# Designing a minibinder against an Actinomycetes virulence factor domain

The target is a virulence factor domain-containing protein from an Actinomycetes bacterium, possibly just one domain of it. Its site combines arginine-bearing strands and loops with neighbouring helices.

Target sequence: MIRWRDIPAQVIARRGRDTARRLMPESFQEAIDAAAMVAGLTGSDEYAASFRTERRPCGEDLEAEAEAAYQRLLAEWTPEVLRAAVRSGGLREGGAG

Starting 94-residue binder: PPSREEQIREAQAGIAVLRGVELSDASVEADRRSLRAFLSSILERNRGVNRFLAKNVAGAIVLLDRAESASEQYDVVAFVIGFLEEVIRRLRRQ

Backbone model:
């Protein structure tokens, strides 16, 4: 998965060259932009440096894995959670949780 | 400034190139240089044209510079393809 600070941007399930992808909805991209402004990371270098990858083993069905992860992130990242992350500059309360 | 149709064609061409890359743990540095040059060309063509594409490609370049394996480089490739596809979808909605 790729995120900007703690905010999810895209889910990628991949094995070799086989890939399934889910881009988070536009509201997530808008939240990332707003969070970057709150954090004072408006320069392109500082903004770009905040992208992160997170890797986990995934099962055999890449499309099912990508869809399941996407739906979990949508359920976890409600509009209220997104707004709170924006106010904290893209950081989720509790960090890893 | 490029037309909507030109932007779609450029995005489709970028996807085709990225889907065709052959990356190897034996050539991580050479592959990084090639991918970086390609992503940088996308970034510069879209700076001031498509802010969402430019900012996400800039992020991809940072992730590429951190990548230490072909697997990590393929993750960056997948990230860029996904965003190029979304850009096409957005342009077709206009």
């Amino acid at each position: 998965m790729i995120r900007w600070r703690d905010i999810p941007a895209q889910v990628i399930a991949r094995r070799g060259r086989d890939t399934a992808r889910r881009l988070m909805p536009e509201s997530f991209q808008e939240a990332i932009d707003a969070a970057a402004m709150v954090a004072g990371l408006t320069g392109s270098d500082e903004y770009a440096a905040s992208f992160r990858t997170e890797r986990r083993p995934c099962g055999e069905d890449l499309e099912a894995e990508a869809e399941a992860a996407y739906q979990r992130l949508l359920a976890e990242w409600t509009p209220e959670v997104l707004r709170a992350a924006v106010r904290s500059g893209g950081l989720r309360e509790g960090g890893a949780g | 400034p490029p037309s909507r149709e030109e932007q779609i064609r450029e995005a489709q061409a970028g996807i085709a190139v990225l889907r065709g890359v052959e990356l190897s743990d034996a050539s991580v540095e050479a592959d990084r240089r090639s991918l970086r040059a390609f992503l940088s060309s996308i970034l510069e063509r879209n700076r001031g044209v498509n802010r969402f594409l430019a900012k996400n490609v800039a992020g991809a370049i940072v992730l590429l510079d951190r990548a230490e394996s072909a697997s990590e480089q393929y993750d960056v490739v997948a990230f860029v393809i996904g965003f190029l596809e979304e850009v096409i979808r957005r342009l077709r909605r206009q």

All structures and binding outcomes here are computed, not measured. Each candidate is compared with the template, the best design so far. Residues are the binder's unless marked as the target's.

## Helices 3 and 4

Q: Could you tell me whether G82->H improves predicted affinity?

A: No, it drops. G82, in helix 4, only grazes target Q10 and R21, and with histidine no reliable pose emerges. There may be too little room for a ring.

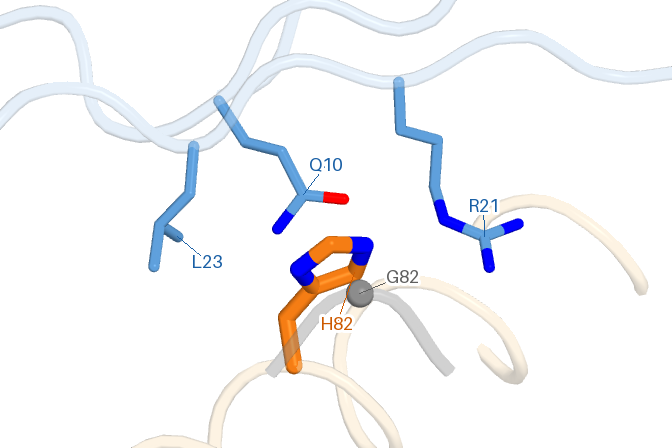
G82->H near target Q10, R21 and L23, with old side chains gray, new ones orange and target residues blue. The close-ups each come from a single predicted structure, whose polar contacts are dashed; the text goes by what most predictions agree on, which may be fewer bonds.

Q: Is R47->K + F52->N a weaker or stronger predicted partner?

A: Apparently neither. Loop position 47 makes no lasting contact either way, and position 52, in helix 3, only brushes target D33 before and after.

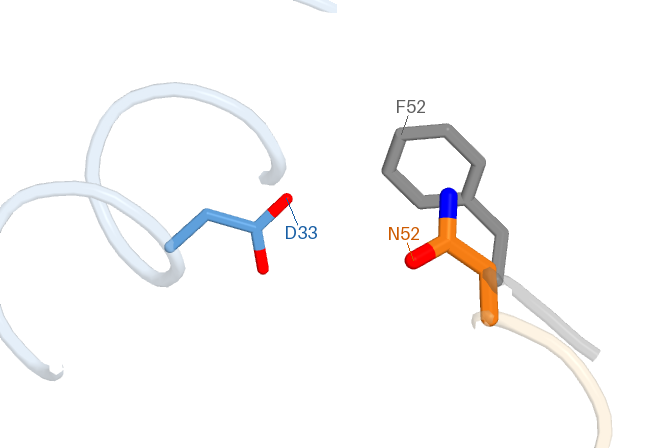
F52->N beside target D33.

Q: Does G59->H + F79->Y + E86->P + R93->L make modelled binding less effective?

A: Yes, far less, with no dependable pose. In the template, G59 skims target A48 and F51, F79 packs against target I2, Q10 and F51, E86 rests on target L23, and R93 pairs with target E26. Proline may disrupt helix 4, but no edit is isolated.

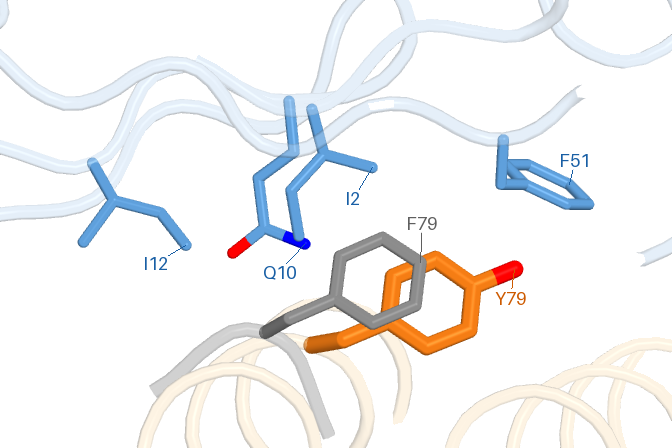
F79->Y among target I2, Q10, I12 and F51.

## The target's arginines and the patch around F51

Q: What does R19->E + S71->D do to predicted binding?

A: It strengthens it. Position 19, in helix 1, keeps its backbone hydrogen bond to target R17 and sheds a positive charge near target R21. In helix 4, S71 hydrogen-bonds to target R14, while D71 forms salt bridges with target R14 and R55. Either edit plausibly suits this positive surface, and both enter the template.

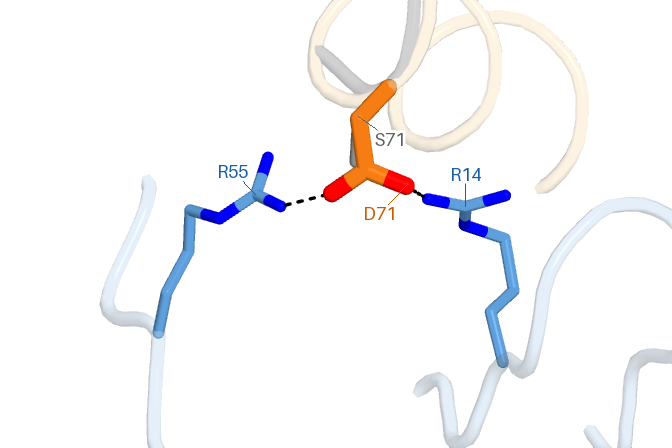
S71->D with target R14 and R55.

Q: Does R66->Y improve computed affinity?

A: No, it falls. R66, in helix 3, hydrogen-bonds to the backbone of target A49 and F51, whereas tyrosine finds no stable contact. Arginine's reach and multiple donors probably matter.

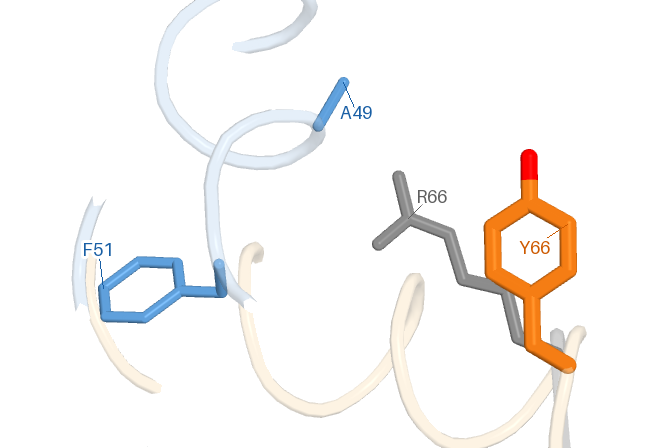
R66->Y near target A49 and F51.

Q: Is R66->K + A78->Y a weaker or stronger partner in the model?

A: Weaker, it appears. Lysine keeps the charge but loses the hydrogen bonds to target A49 and F51. Position 78, in helix 4, trades packing on target I12 for target R14 and T19. The lost bonds are a likely cause, though tyrosine may contribute.

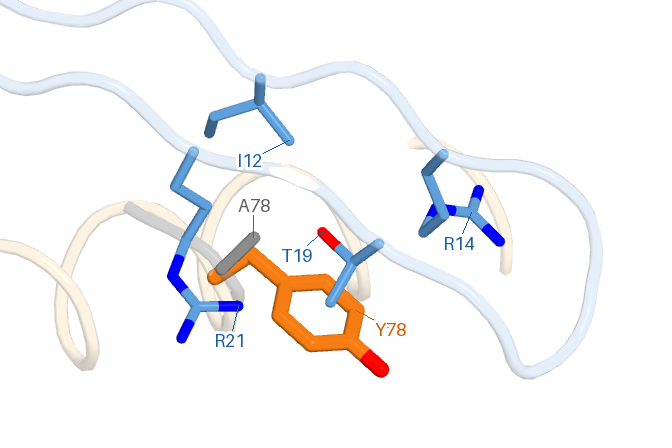
A78->Y among target I12, R14, T19 and R21.

Q: Does V21->F + F52->D + F79->L + E85->R make predicted binding less effective?

A: Yes, much less, and the pose becomes uncertain. In the template, the V21 backbone bonds to target R17, F52 lies against target Q29, F79 contacts target I2, Q10 and F51, and E85 pairs with target R21. Reversing that last charge could cause repulsion, but any edit may share responsibility.

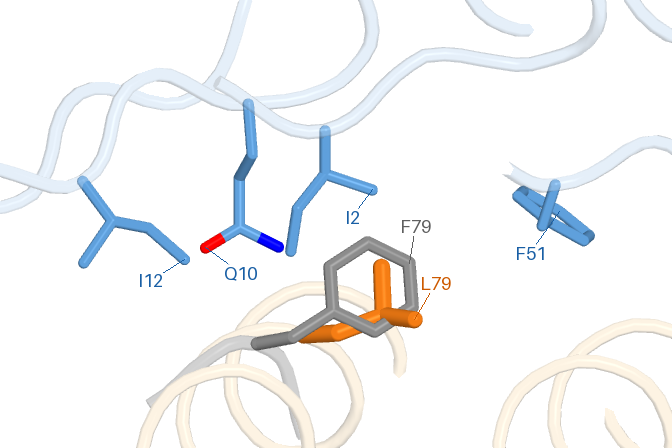
F79->L among target I2, Q10, I12 and F51.

Q: What does G59->A + R93->L do to modelled binding?

A: It weakens it. A59 gains packing against target Y47, A48 and F51, but V62 loses target A49 and L63 loses target R52, so the added methyl may displace helix 3. L93 also gives up a marginal contact with target E26.

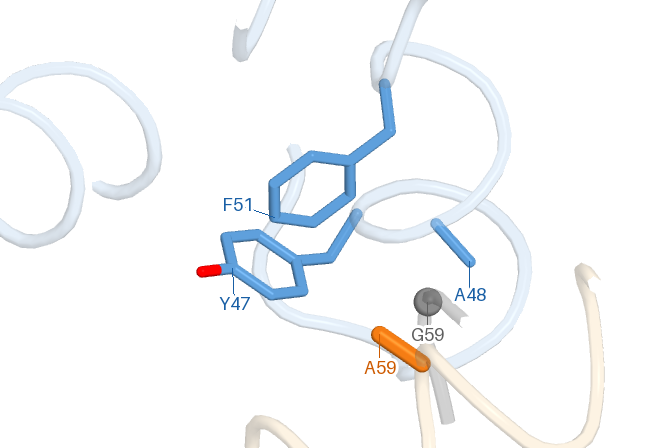
G59->A against target Y47, A48 and F51.

Q: Can you say whether L63->Q + F79->L improves predicted affinity?

A: No, it drops sharply, leaving no trustworthy pose. Both original residues pack against target I2 and F51. Making one polar while reshaping the other may undo this hydrophobic patch.

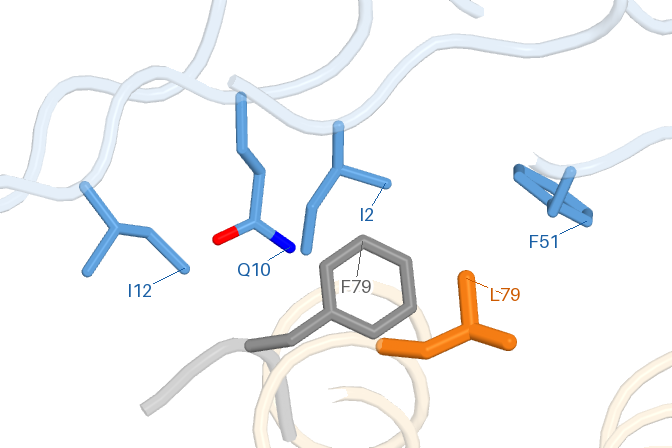
F79->L near target I2, Q10, I12 and F51.

Q: Is A78->E a weaker or stronger predicted partner?

A: Stronger, it appears. Alanine touches only target I12. Glutamate keeps that contact, packs against target R14 and T19, hydrogen-bonds to T19 and forms salt bridges with target R17 and R21. Although E22 loses its bridge to target R17, a long acidic side chain seems well matched here. E78 joins the template.

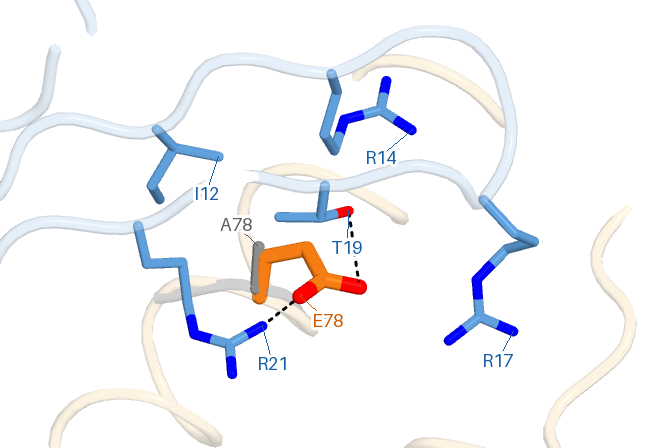
A78->E among target I12, R14, R17, T19 and R21.

## The target's helices and the region around R55

Q: Does K55->W + R90->P make computed binding less effective?

A: Yes, far less. K55, in helix 3, hydrogen-bonds to target Q29 and Y47 and pairs with target D33. Tryptophan offers only packing, against target D33, A36 and Y47. P90 loses the bridge to target E26 and may distort helix 4, so either edit could be responsible.

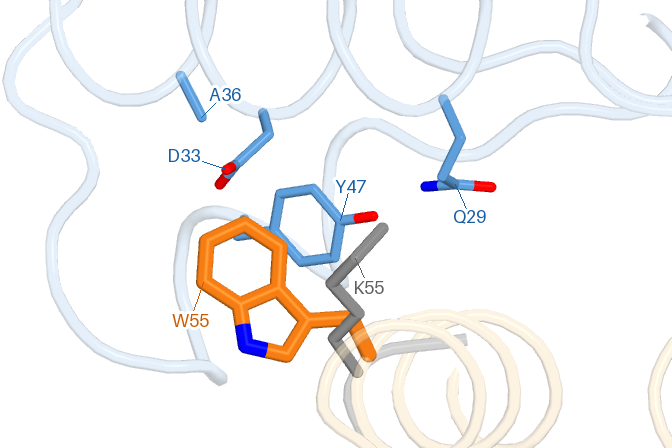
K55->W among target Q29, D33, A36 and Y47.

Q: What does E72->L + Y74->H do to predicted binding?

A: It weakens it. L72 packs against target R55, which E72 only grazes, but H74 keeps target R14 while losing target R17. The backbones of L18, E19 and V21 also release target R17, though E22 regains its bridge. Tyrosine may help position that arginine.

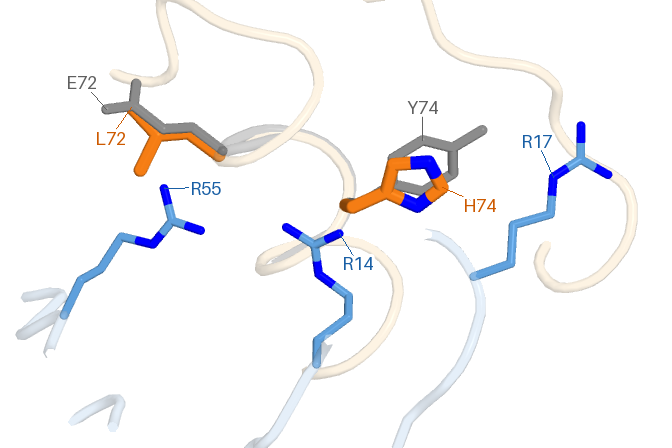
Y74->H + E72->L with target R14, R17 and R55.

Q: Does E72->K improve modelled affinity?

A: No, it holds steady. Both side chains hardly reach target R55, which probably explains why reversing the charge is tolerated.

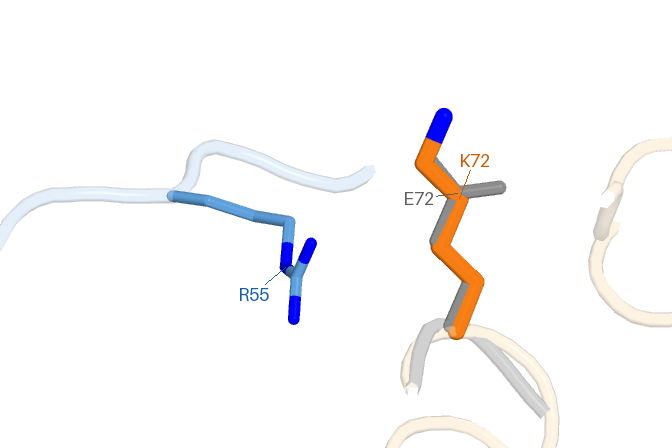
E72->K near target R55.

Q: Is V62->S a weaker or stronger partner by prediction?

A: Stronger, it appears. Valine, in helix 3, packs against target A48 and A49. Serine keeps the A48 contact and hydrogen-bonds to its backbone, which likely outweighs the lost packing. S62 enters the template.

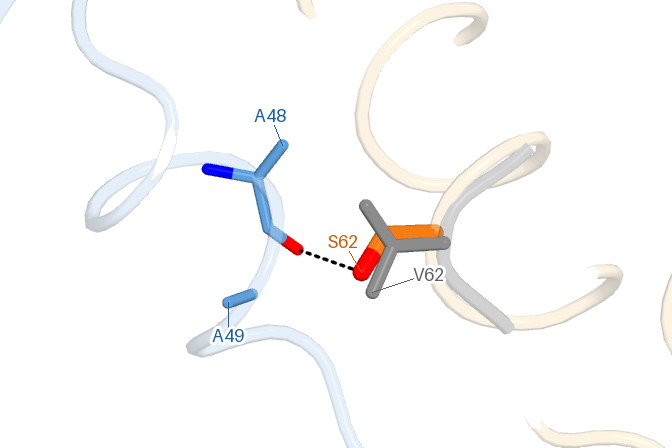
V62->S beside target A48 and A49.

## The target's strands and rim

Q: Does D75->E make predicted binding less effective?

A: No, it is about equally effective. Aspartate, in helix 4, bridges to target R14 and R55, while glutamate only brushes these and target M1, I2, I12 and T53. The contacts do not explain why losing the bridges costs so little. The template keeps D75.

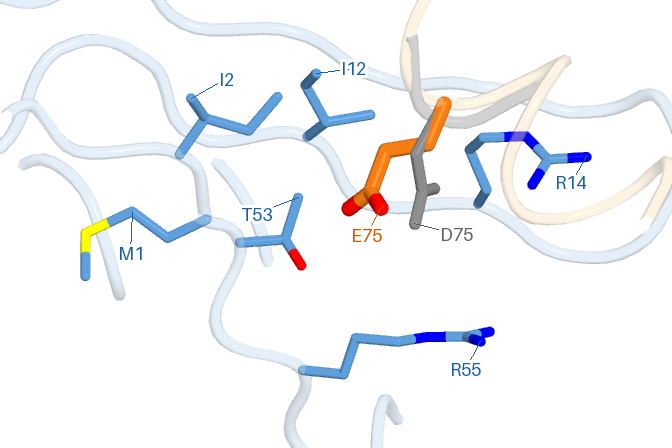
D75->E among target M1, I2, I12, R14, T53 and R55.

Q: What does Q73->M + D75->E + F79->H + F83->V do to computed binding?

A: It strengthens it. E75 now hydrogen-bonds to the target M1 backbone, packs against target I2 and T53, and bridges to target R55. H79 loses target F51 but keeps target I2 and the backbone bond with target Q10, adding a side-chain hydrogen bond to Q10. V83 gives up target L23, and position 73 stays out of contact.

Since D75->E alone is neutral, its smaller new neighbours may let it settle, though no single edit can be credited. The whole set enters the template.

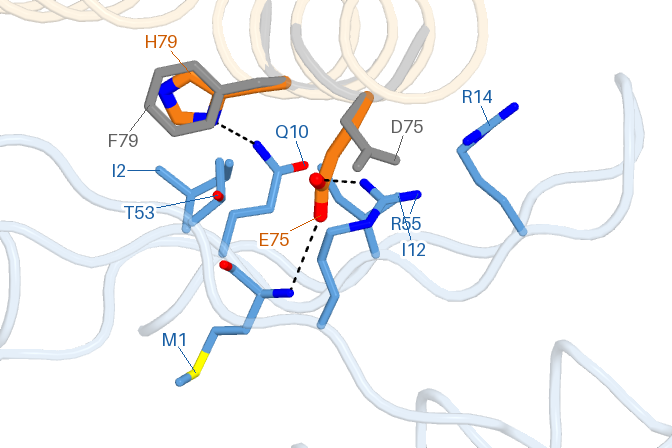
D75->E + F79->H with target M1, I2, Q10, I12, R14, T53 and R55.

Q: Could you tell me whether E19->V + R90->Y improves predicted affinity?

A: No, it is steady. V19 retains the backbone bond to target R17, and Y90 loses contact with target E26. Neither original side chain seems essential, and the template stays.

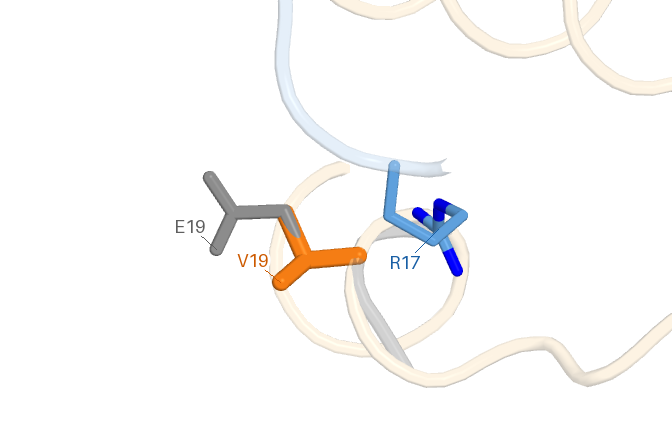
E19->V beside target R17.

## What this target wants

The best design carries R19->E + V62->S + S71->D + Q73->M + D75->E + A78->E + F79->H + F83->V. It is predicted to bind far better than the start, with a confidently modelled interface.

Final sequence: PPSREEQIREAQAGIAVLEGVELSDASVEADRRSLRAFLSSILERNRGVNRFLAKNVAGAISLLDRAESADEMYEVVEHVIGVLEEVIRRLRRQ

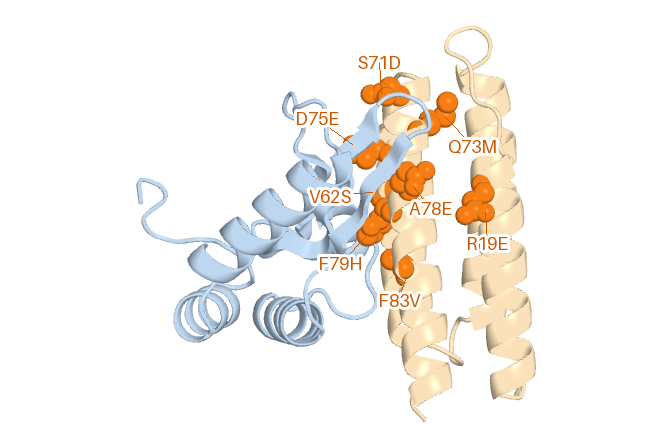
The final complex, with the target pale blue, the binder pale orange and changed side chains as orange spheres.

The predictions favor an acidic face on helix 4, with D71, E75, E78 and E85 meeting target R14, R21 and R55. They retain Y74 against target R14 and R17, and favor H79 bonded to target Q10 when it comes with its companion edits. On helix 3, they favor lysine at 55 for target D33, a small hydroxyl at 62, hydrophobic leucine at 63 and arginine at 66 for the target's backbone.

Positions 19, 47 and 72 appear more tolerant. The predictions disfavor replacing R66 or putting a ring at G82. Less certainly, because these edits come in groups, they disfavor enlarging G59, leucine or tyrosine at 79, a positive charge at 85 and proline in helix 4.